Client: What is the starting design, and how does it sit?

Consultant: It is an antibody Fv against a gamma-butyrobetaine hydroxylase-like N-terminal domain-containing protein from Nitrosomonadaceae. Every structure and binding effect here comes from prediction, not from experiment.

Client: These are the sequences.

Target: MQVKTISSNIPNGTLEILWNDGKRQLFTHAFLRTRCQCAHCKSYRLQGKATDVVSPQLRISGIHPAGMYGVQFIFNDGHDRGIYPWTYLRDLAP

Starting design: VH: QVQLQQSGPELVKPGASVKISCKASGYNILLYNLSWVKQRPGEGPEWIGRIIPLINMISSTGKFKDKATLTADKSSNTAYIHLSSLTSEDSAVYFCARTNPYLSLDYWGQGTTLTVSS VL: DIQMTQSPASLSASVGEAVTITCRLSENVYNFLAWYQQKQGKSPQLLVYRASNLAEGVPSRFSGSGSGTQFSLKINSLQPEDFGTYYCQHVYHDILTFGGGTKLEIK

A model of the two together, with the target as the first chain:
């Protein structure tokens, strides 16, 4: 189970992951923002609130590897602490 | 220690293509973005685009979409820029630069001078 | 489209003086702004990332400040090796853009 490609479509606000075994996932940037696992977002979620105040215009501003095991998404709302392990992304359903 | 070593200067005729290499040492190219930057004499730097080798992702400005092709070879820890249909406007120094998680260019290659002349 | 203005375009100063260079943007880029120094014939070198963090090995006489739409680079007590050209760089919608530059010359 390894990522083959990631494609980000800024105009549409979507991100596609193609896995080596042929699985395809399509996420919106907004959905990925709501699933951030940083300490702040995780704490907010444990208090029974989702991080779901998300503009339809929200976009990923940058993408960076997080070691060999995940990816960092940097969002245009200033949120830059989100690390997404590949196993987390693989199991994630919109 | 991180180093980016670029291939040597190129002198080419209009209409030709060129491939410039950027060999990384001191880190694995899969762990970072790598950017390419153009700088004409007397002008400021101009970002061409970046490649993220781990996820096979490329981003570039529309200006360079049909001009530049970015690739990487993880076995040799080397990134490449292929420039096609060269004109005198393409004469410049081309840099590779590592892009860190803060979207800044923290290590730069020494630059490769491309001269396009008839 | 986001607009960026770096000022001044050129600046003359003496060794030991302090100078400030500014970068203004028409859109909020939060703290996603960097500063670079370029000496003639050399590659640019990162000075400041995330608006105010000094890159490794950069002397403490350099400081960055600002957020949102206005940013500054200050150099206290100029040294001979500080003369050159300075660029800001922002990120907006996955595109990196450099400012027009500030040439810092010996008075």
């Amino acid at each position: 189970m390894q990522v083959k490609t990631i494609s980000s479509n800024i105009p549409n606000g979507t991100l596609e992951i193609l896995w080596n075994d042929g699985k395809r996932q399509l996420f919106t940037h907004a959905f990925l923002r709501t699933r951030c696992q940083c300490a702040h977002c995780k704490s907010y979620r444990l208090q029974g609130k989702a991080t779901d105040v998300v503009s339809p215009q929200l976009r990923i501003s940058g993408i960076h590897p997080a070691g060999m095991y995940g990816v960092q998404f940097i969002f245009n709302d200033g949120h830059d602490r989100g690390i997404y392990p590949w196993t987390y992304l693989r199991d994630l359903a919109p | 220690q991180v180093q980016l070593q670029q291939s040597g200067p190129e002198l080419v005729k209009p209409g030709a293509s060129v491939k410039i290499s950027c060999k990384a040492s001191g880190y694995n190219i899969l762990l970072y973005n790598l950017s390419w930057v153009k700088q004409r004499p007397g002008e400021g730097p101009e970002w061409i685009g970046r490649i993220i080798p781990l996820i096979n992702m490329i981003s570039s400005t529309g200006k360079f979409k049909d001009k530049a092709t970015l690739t990487a070879d993880k076995s040799s820890n080397t990134a490449y820029i292929h420039l096609s249909s060269l004109t005198s406007e393409d004469s410049a120094v081309y840099f590779c630069a590592r892009t860190n998680p803060y979207l800044s260019l923290d290590y730069w290659g020494q630059g490769t001078t491309l001269t396009v002349s008839s | 489209d986001i607009q960026m203005t770096q000022s001044p375009a050129s600046l003359s100063a003496s060794v030991g003086e302090a100078v400030t260079i500014t970068c203004r943007l028409s859109e909020n880029v939060y703290n996603f702004l960097a500063w670079y120094q370029q000496k003639q014939g050399k590659s640019p070198q990162l000075l400041v990332y995330r608006a105010s963090n000094l890159a490794e090995g950069v002397p403490s006489r350099f400081s960055g400040s600002g957020s949102g739409t206005q940013f500054s680079l200050k150099i206290n007590s100029l040294q001979p090796e500080d003369f050159g050209t300075y660029y800001c760089q922002h990120v907006y919608h996955d595109i990196l853009t450099f400012g027009g530059g500030t040439k810092l010359e010996i008075k």

Consultant: Numbering runs sequentially along each chain. HC and LC mark the antibody's heavy and light chains; unprefixed residues are the target's. The HC loops cover the strand carrying I63, H64 and P65, reaching M68 and the neighboring I6 and W86. The LC meets S61, I74 and the loop from N76 to D80.

Client: What does HC M57N do?

Consultant: The methionine rests against I63. With asparagine, predicted binding is stronger. The new side chain hydrogen-bonds to the backbone of I6, which suggests that an exposed strand edge rewards a polar partner. This variant becomes the working design.

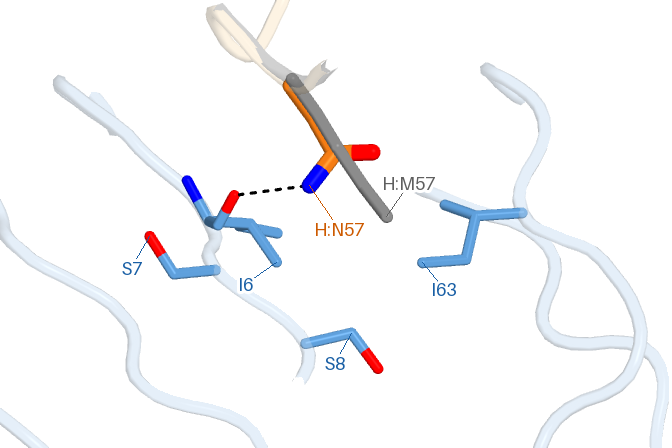
HC M57N near target I6, S7, S8 and I63, with the old side chain gray, the new one orange and target residues blue. These views use one predicted model apiece and draw its polar contacts as dashes; the text follows the consensus of the predictions, so the two can differ.

Client: And HC P101I/LC D94S?

Consultant: The proline lies against H64, and the aspartate pairs its backbone with that of S61. The variant ranks lower. Both contacts survive, and the serine adds a hydrogen bond to the S61 backbone, so contacts don't explain the result. Losing proline's rigidity may matter, though neither change is isolated.

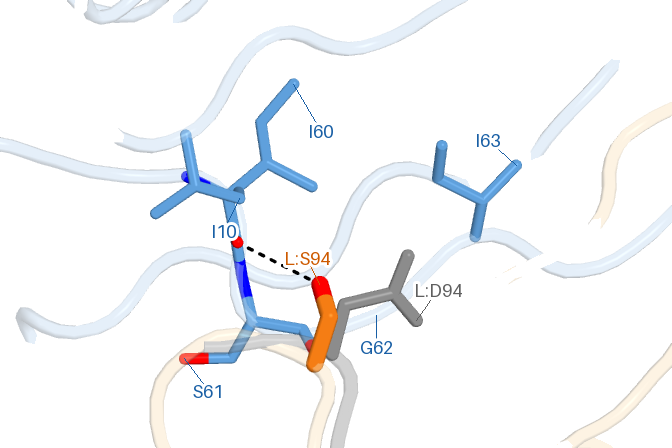
LC D94S beside target I10 and I60 through I63.

Client: What about HC I55D/LC F32K?

Consultant: The isoleucine touches I6 and W86 and makes a backbone hydrogen bond with I6; the phenylalanine covers I74, G78 and D80. This is a far poorer predicted binder, with no reliable pose. Both changes put a charge against nonpolar surface, probably shedding water without adequate compensation.

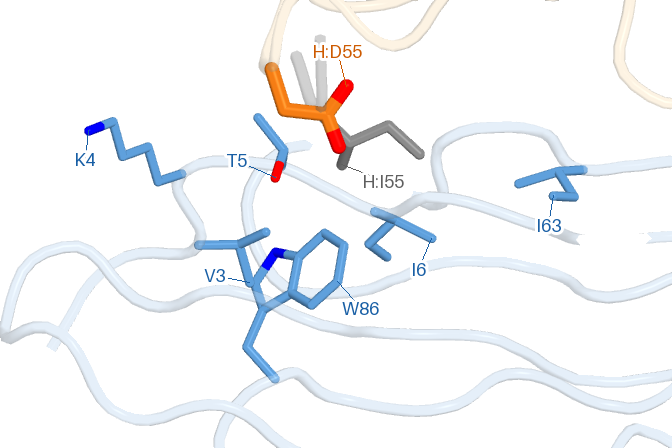
HC I55D laid onto the earlier pose, near target V3 through I6, I63 and W86.

Client: How does HC L54F/HC L103N fare?

Consultant: HC L54 contacts P65 and M68, while HC L103 contacts I74. The pair is computed to be unfavorable. The phenylalanine trades P65 for W86, and the asparagine leaves I74 to hydrogen-bond with H64. Despite other new hydrogen bonds, HC Y32, HC T99 and HC P101 all lose H64, so the original arrangement around that histidine may be worth more.

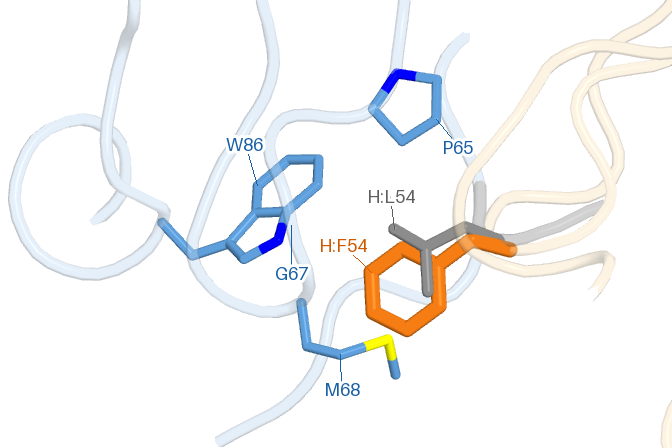
HC L54F among target P65, G67, M68 and W86.

Client: What happens with HC T99I/LC R50I?

Consultant: The threonine's backbone hydrogen-bonds to H64, and the arginine forms a salt bridge with D80. Predicted binding is much weaker, and no dependable placement emerges. Isoleucine cannot pair with D80, and extra bulk at HC 99 might disturb the loop; either could be responsible.

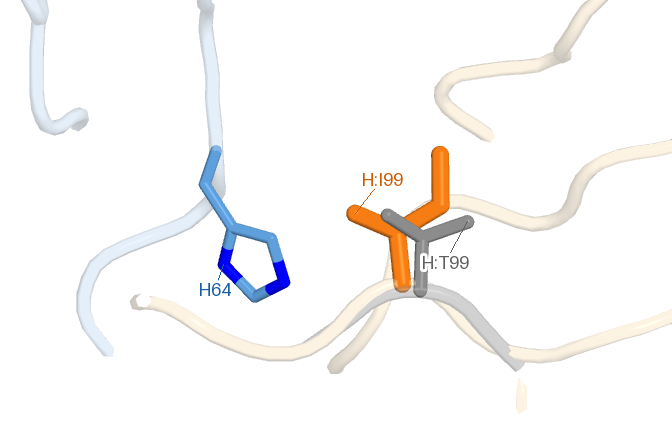
HC T99I laid onto the earlier pose, beside target H64.

Client: And LC D94L/LC L96A?

Consultant: The aspartate offers only its backbone bond to S61, and LC L96 has no lasting target contact. The variant is superior by the score. The new leucine keeps that bond while nestling against I10, S61, G62 and I63, plausibly covering a hydrophobic patch that aspartate left unused. The alanine stays off the target, though it could help indirectly. Both changes join the working design.

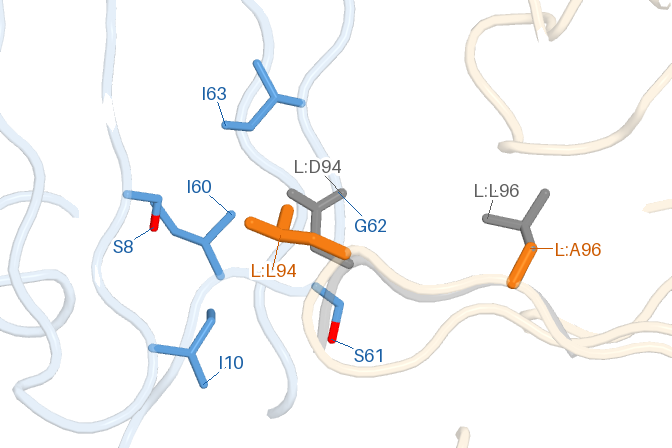
LC D94L/LC L96A with target S8, I10 and I60 through I63.

Client: What does HC T99Y do?

Consultant: It replaces the threonine whose backbone bonds to H64, and it ranks far lower. The pose shifts, the tyrosine finds no consistent contact, and other residues lose H64, V3 and I74. Even where the backbone makes the bond, there seems to be little room for a larger side chain.

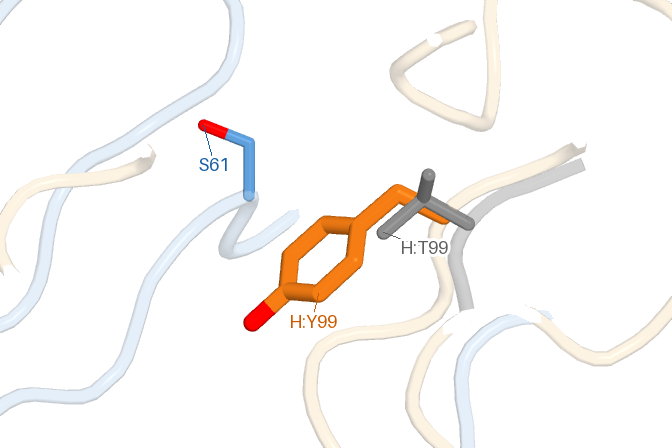
HC T99Y near target S61, with the old binder laid onto the new pose.

Client: How about HC I55W?

Consultant: Here the isoleucine sits among V3, I6 and W86. Tryptophan gives a poorer predicted binder. It keeps those partners and also reaches H64, P65 and V71, but HC L30 loses M68 and HC N33 stops packing against H64. The large ring probably gains its contacts at its neighbors' expense.

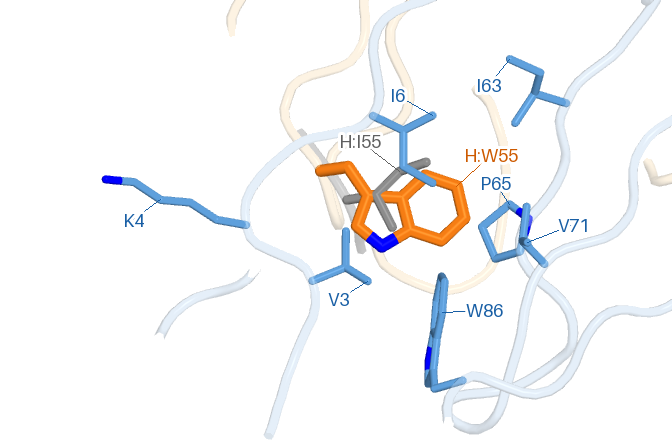
HC I55W amid target V3, I6, I63, P65, V71 and W86.

Client: And HC L30F/HC L31F?

Consultant: Both leucines touch M68, and HC L31 also meets G67. The variant is inferior by the score. HC F31 retains its contacts, but HC F30 no longer holds the target, HC L54 loses M68 and HC I55 loses V3. Two rings together may be too bulky around this loop.

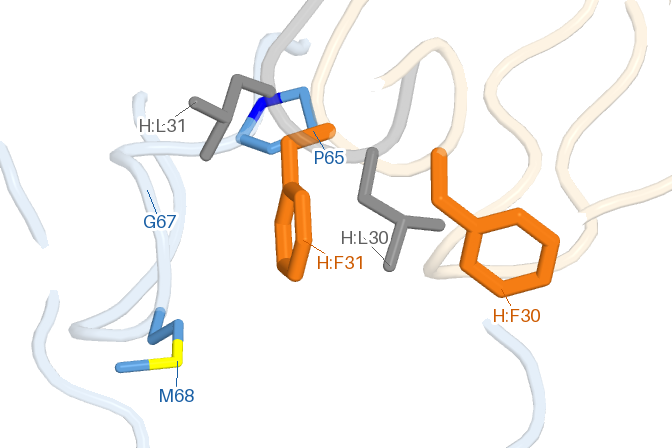
HC L30F/HC L31F beside target P65, G67 and M68.

Client: What comes of HC I52L?

Consultant: The isoleucine lies on I63 and P65. With leucine, predicted binding is far weaker. It keeps both and adds H64, while HC Y102 picks up I74 and D80. However, HC N33 and HC T99 lose contacts with H64, and HC L30 loses M68. Moving a single branch point apparently unsettles a close fit.

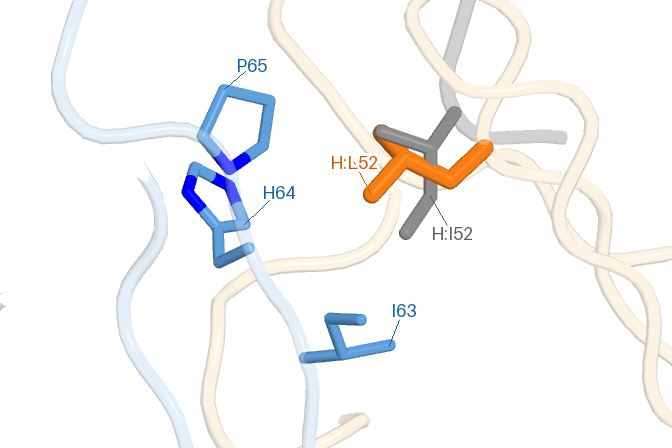
HC I52L against target I63, H64 and P65.

Client: What about HC Y32N/HC I55H?

Consultant: The tyrosine leans on H64, and the isoleucine on V3, I6 and W86. This combination is computed to be strongly unfavorable, leaving the pose uncertain. More polar side chains likely weaken packing at both sites, but their shares can't be separated.

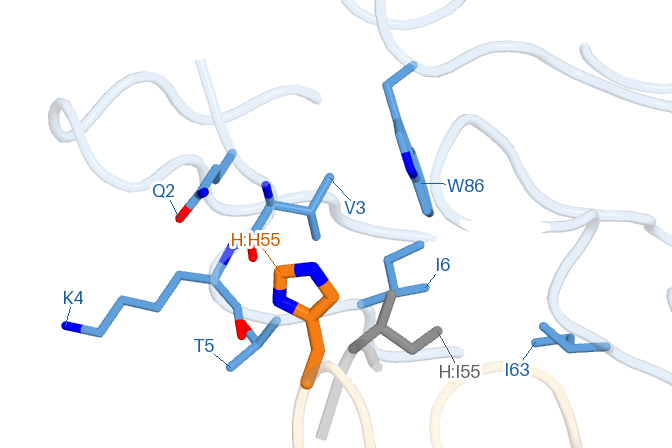
HC I55H laid onto the earlier pose, near target Q2 through I6, I63 and W86.

Client: And HC N56F?

Consultant: The asparagine only grazes K4 in the working design. Predicted binding is essentially unchanged. The phenylalanine merely brushes K4, T5 and I6, so the position seems too peripheral to matter much. The asparagine stays.

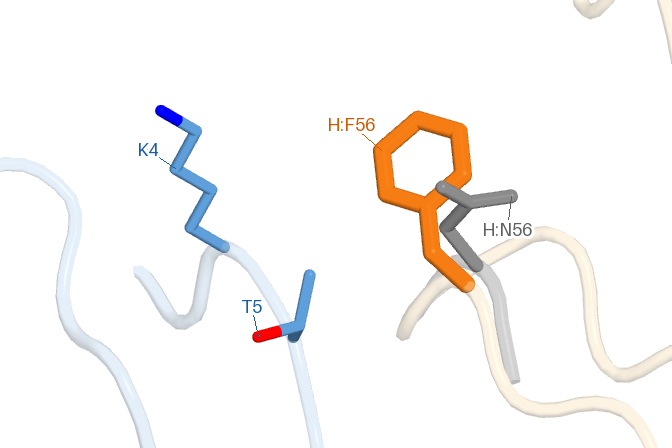
HC N56F next to target K4 and T5.

Client: How does HC N33D/LC L94Y do?

Consultant: The asparagine hydrogen-bonds to the I63 backbone and touches H64; the leucine covers I10 and S61 through I63. The variant ranks much lower and yields no trustworthy pose. Aspartate lacks asparagine's side-chain hydrogen-bond donor, and tyrosine may overfill the leucine's site. Either might account for it.

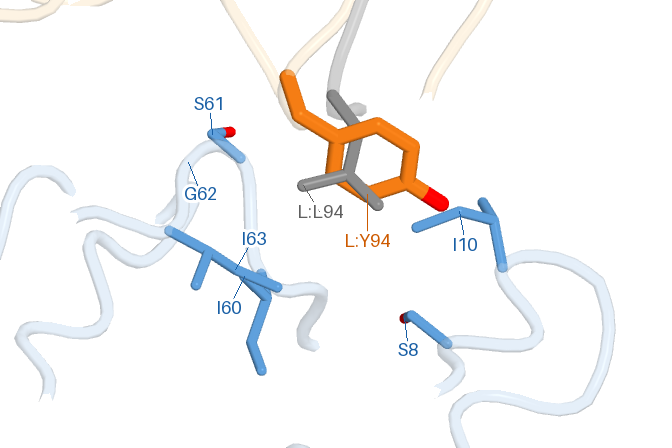
LC L94Y laid onto the earlier pose, with target S8, I10 and I60 through I63.

Client: What does LC H93N do?

Consultant: At this stage the histidine rests against I10 and R59. Asparagine makes a better predicted binder. It keeps both contacts and adds a hydrogen bond to N76 and another from its backbone to S61, while LC Y92 settles against N76. The compact amide probably fits this polar spot more closely. The working design takes this change.

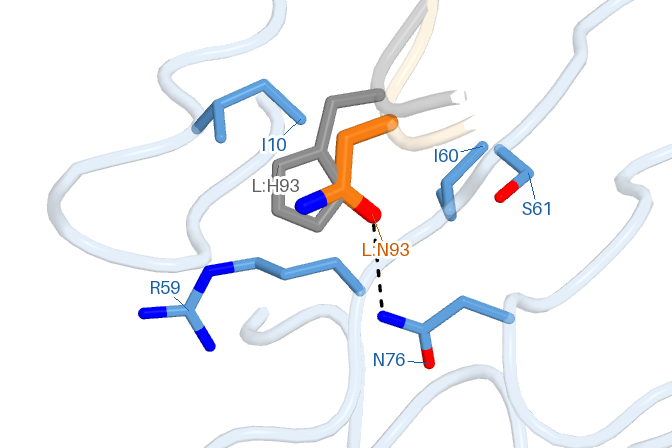
LC H93N among target I10, R59, I60, S61 and N76.

Client: And HC N100G/LC Y30D?

Consultant: The asparagine just skims H64, and the tyrosine lies over D77 and G78. The pair is far inferior by the score, with no convincing pose. Aspartate removes a flat packing surface and may repel D77, while glycine could loosen the HC loop.

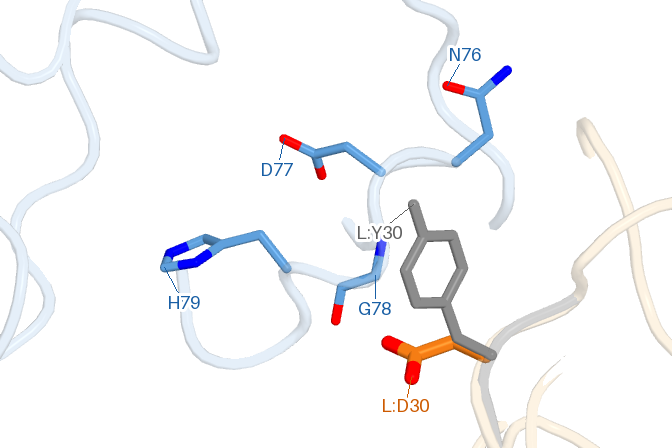
LC Y30D laid onto the earlier pose, beside target N76 through H79.

Client: What about HC N33L?

Consultant: This replaces the asparagine that bonds to the I63 backbone and touches H64. Predicted binding is much weaker. The antibody adopts a different pose, with the leucine against S61. Leucine is similar in size but its side chain cannot hydrogen-bond, suggesting that the amide helps fix the orientation.

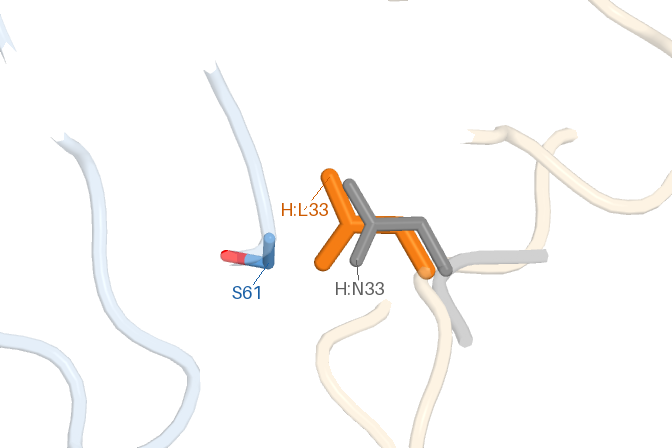
HC N33L near target S61, with the old binder laid onto the new pose.

Client: And HC L54H/LC F32E?

Consultant: The leucine contacts P65 and M68; the phenylalanine contacts I74, G78 and D80. The result is a much poorer predicted binder, without a credible placement. Both changes make hydrophobic contacts more polar, and glutamate would face the like charge of D80, though neither change is tested alone.

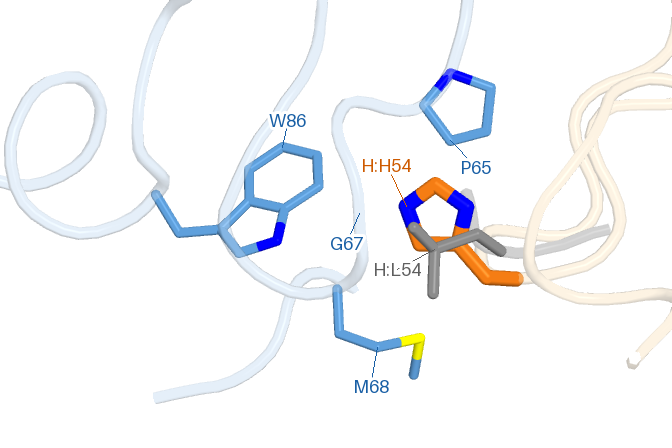
HC L54H laid onto the earlier pose, near target P65, G67, M68 and W86.

Client: Which design comes out best overall?

Consultant: The one carrying HC M57N and LC H93N/LC D94L/LC L96A. It ranks far higher than the start, and its predicted interface is confident.

Final design: VH: QVQLQQSGPELVKPGASVKISCKASGYNILLYNLSWVKQRPGEGPEWIGRIIPLINNISSTGKFKDKATLTADKSSNTAYIHLSSLTSEDSAVYFCARTNPYLSLDYWGQGTTLTVSS VL: DIQMTQSPASLSASVGEAVTITCRLSENVYNFLAWYQQKQGKSPQLLVYRASNLAEGVPSRFSGSGSGTQFSLKINSLQPEDFGTYYCQHVYNLIATFGGGTKLEIK

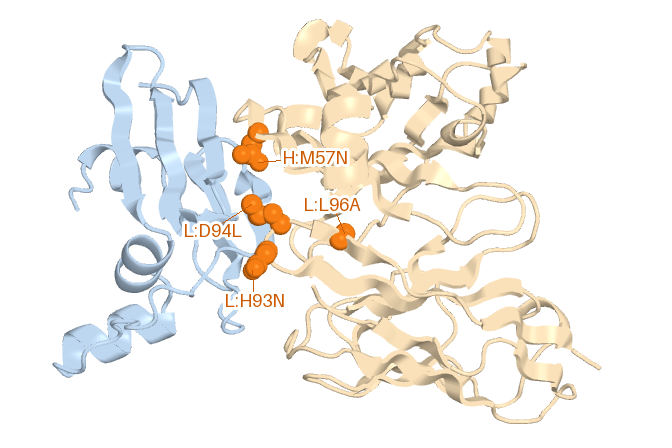
The whole final complex, with the target pale blue, the binder pale orange and side chains that differ from the start as orange spheres.

Client: So what does this target want from a binder?

Consultant: The predictions favor a close fit along S61 to P65. That means an amide at HC 33 for the I63 backbone, isoleucine at HC 52, and a small residue at HC 99, with HC Y32 and HC P101 against H64. Asparagines at HC 57 and LC 93 supply hydrogen bonds to I6, S61 and N76.

Around these, they favor medium aliphatic side chains: HC I55 at I6 and W86, leucines at HC 30, HC 31 and HC 54 around M68, HC L103 at I74, and LC L94 at I10 and I63. The acidic loop appears to suit aromatics at LC 30 and LC 32, with LC R50 pairing with D80 despite the like charge of nearby R81. Several of these preferences rest on paired changes and are less certain.

The predictions disfavor charged or polar groups on the hydrophobic patches, acids facing D77 or D80, and large rings in place of the snug smaller residues. Extra contacts tend not to pay when the hold on H64 or M68 loosens.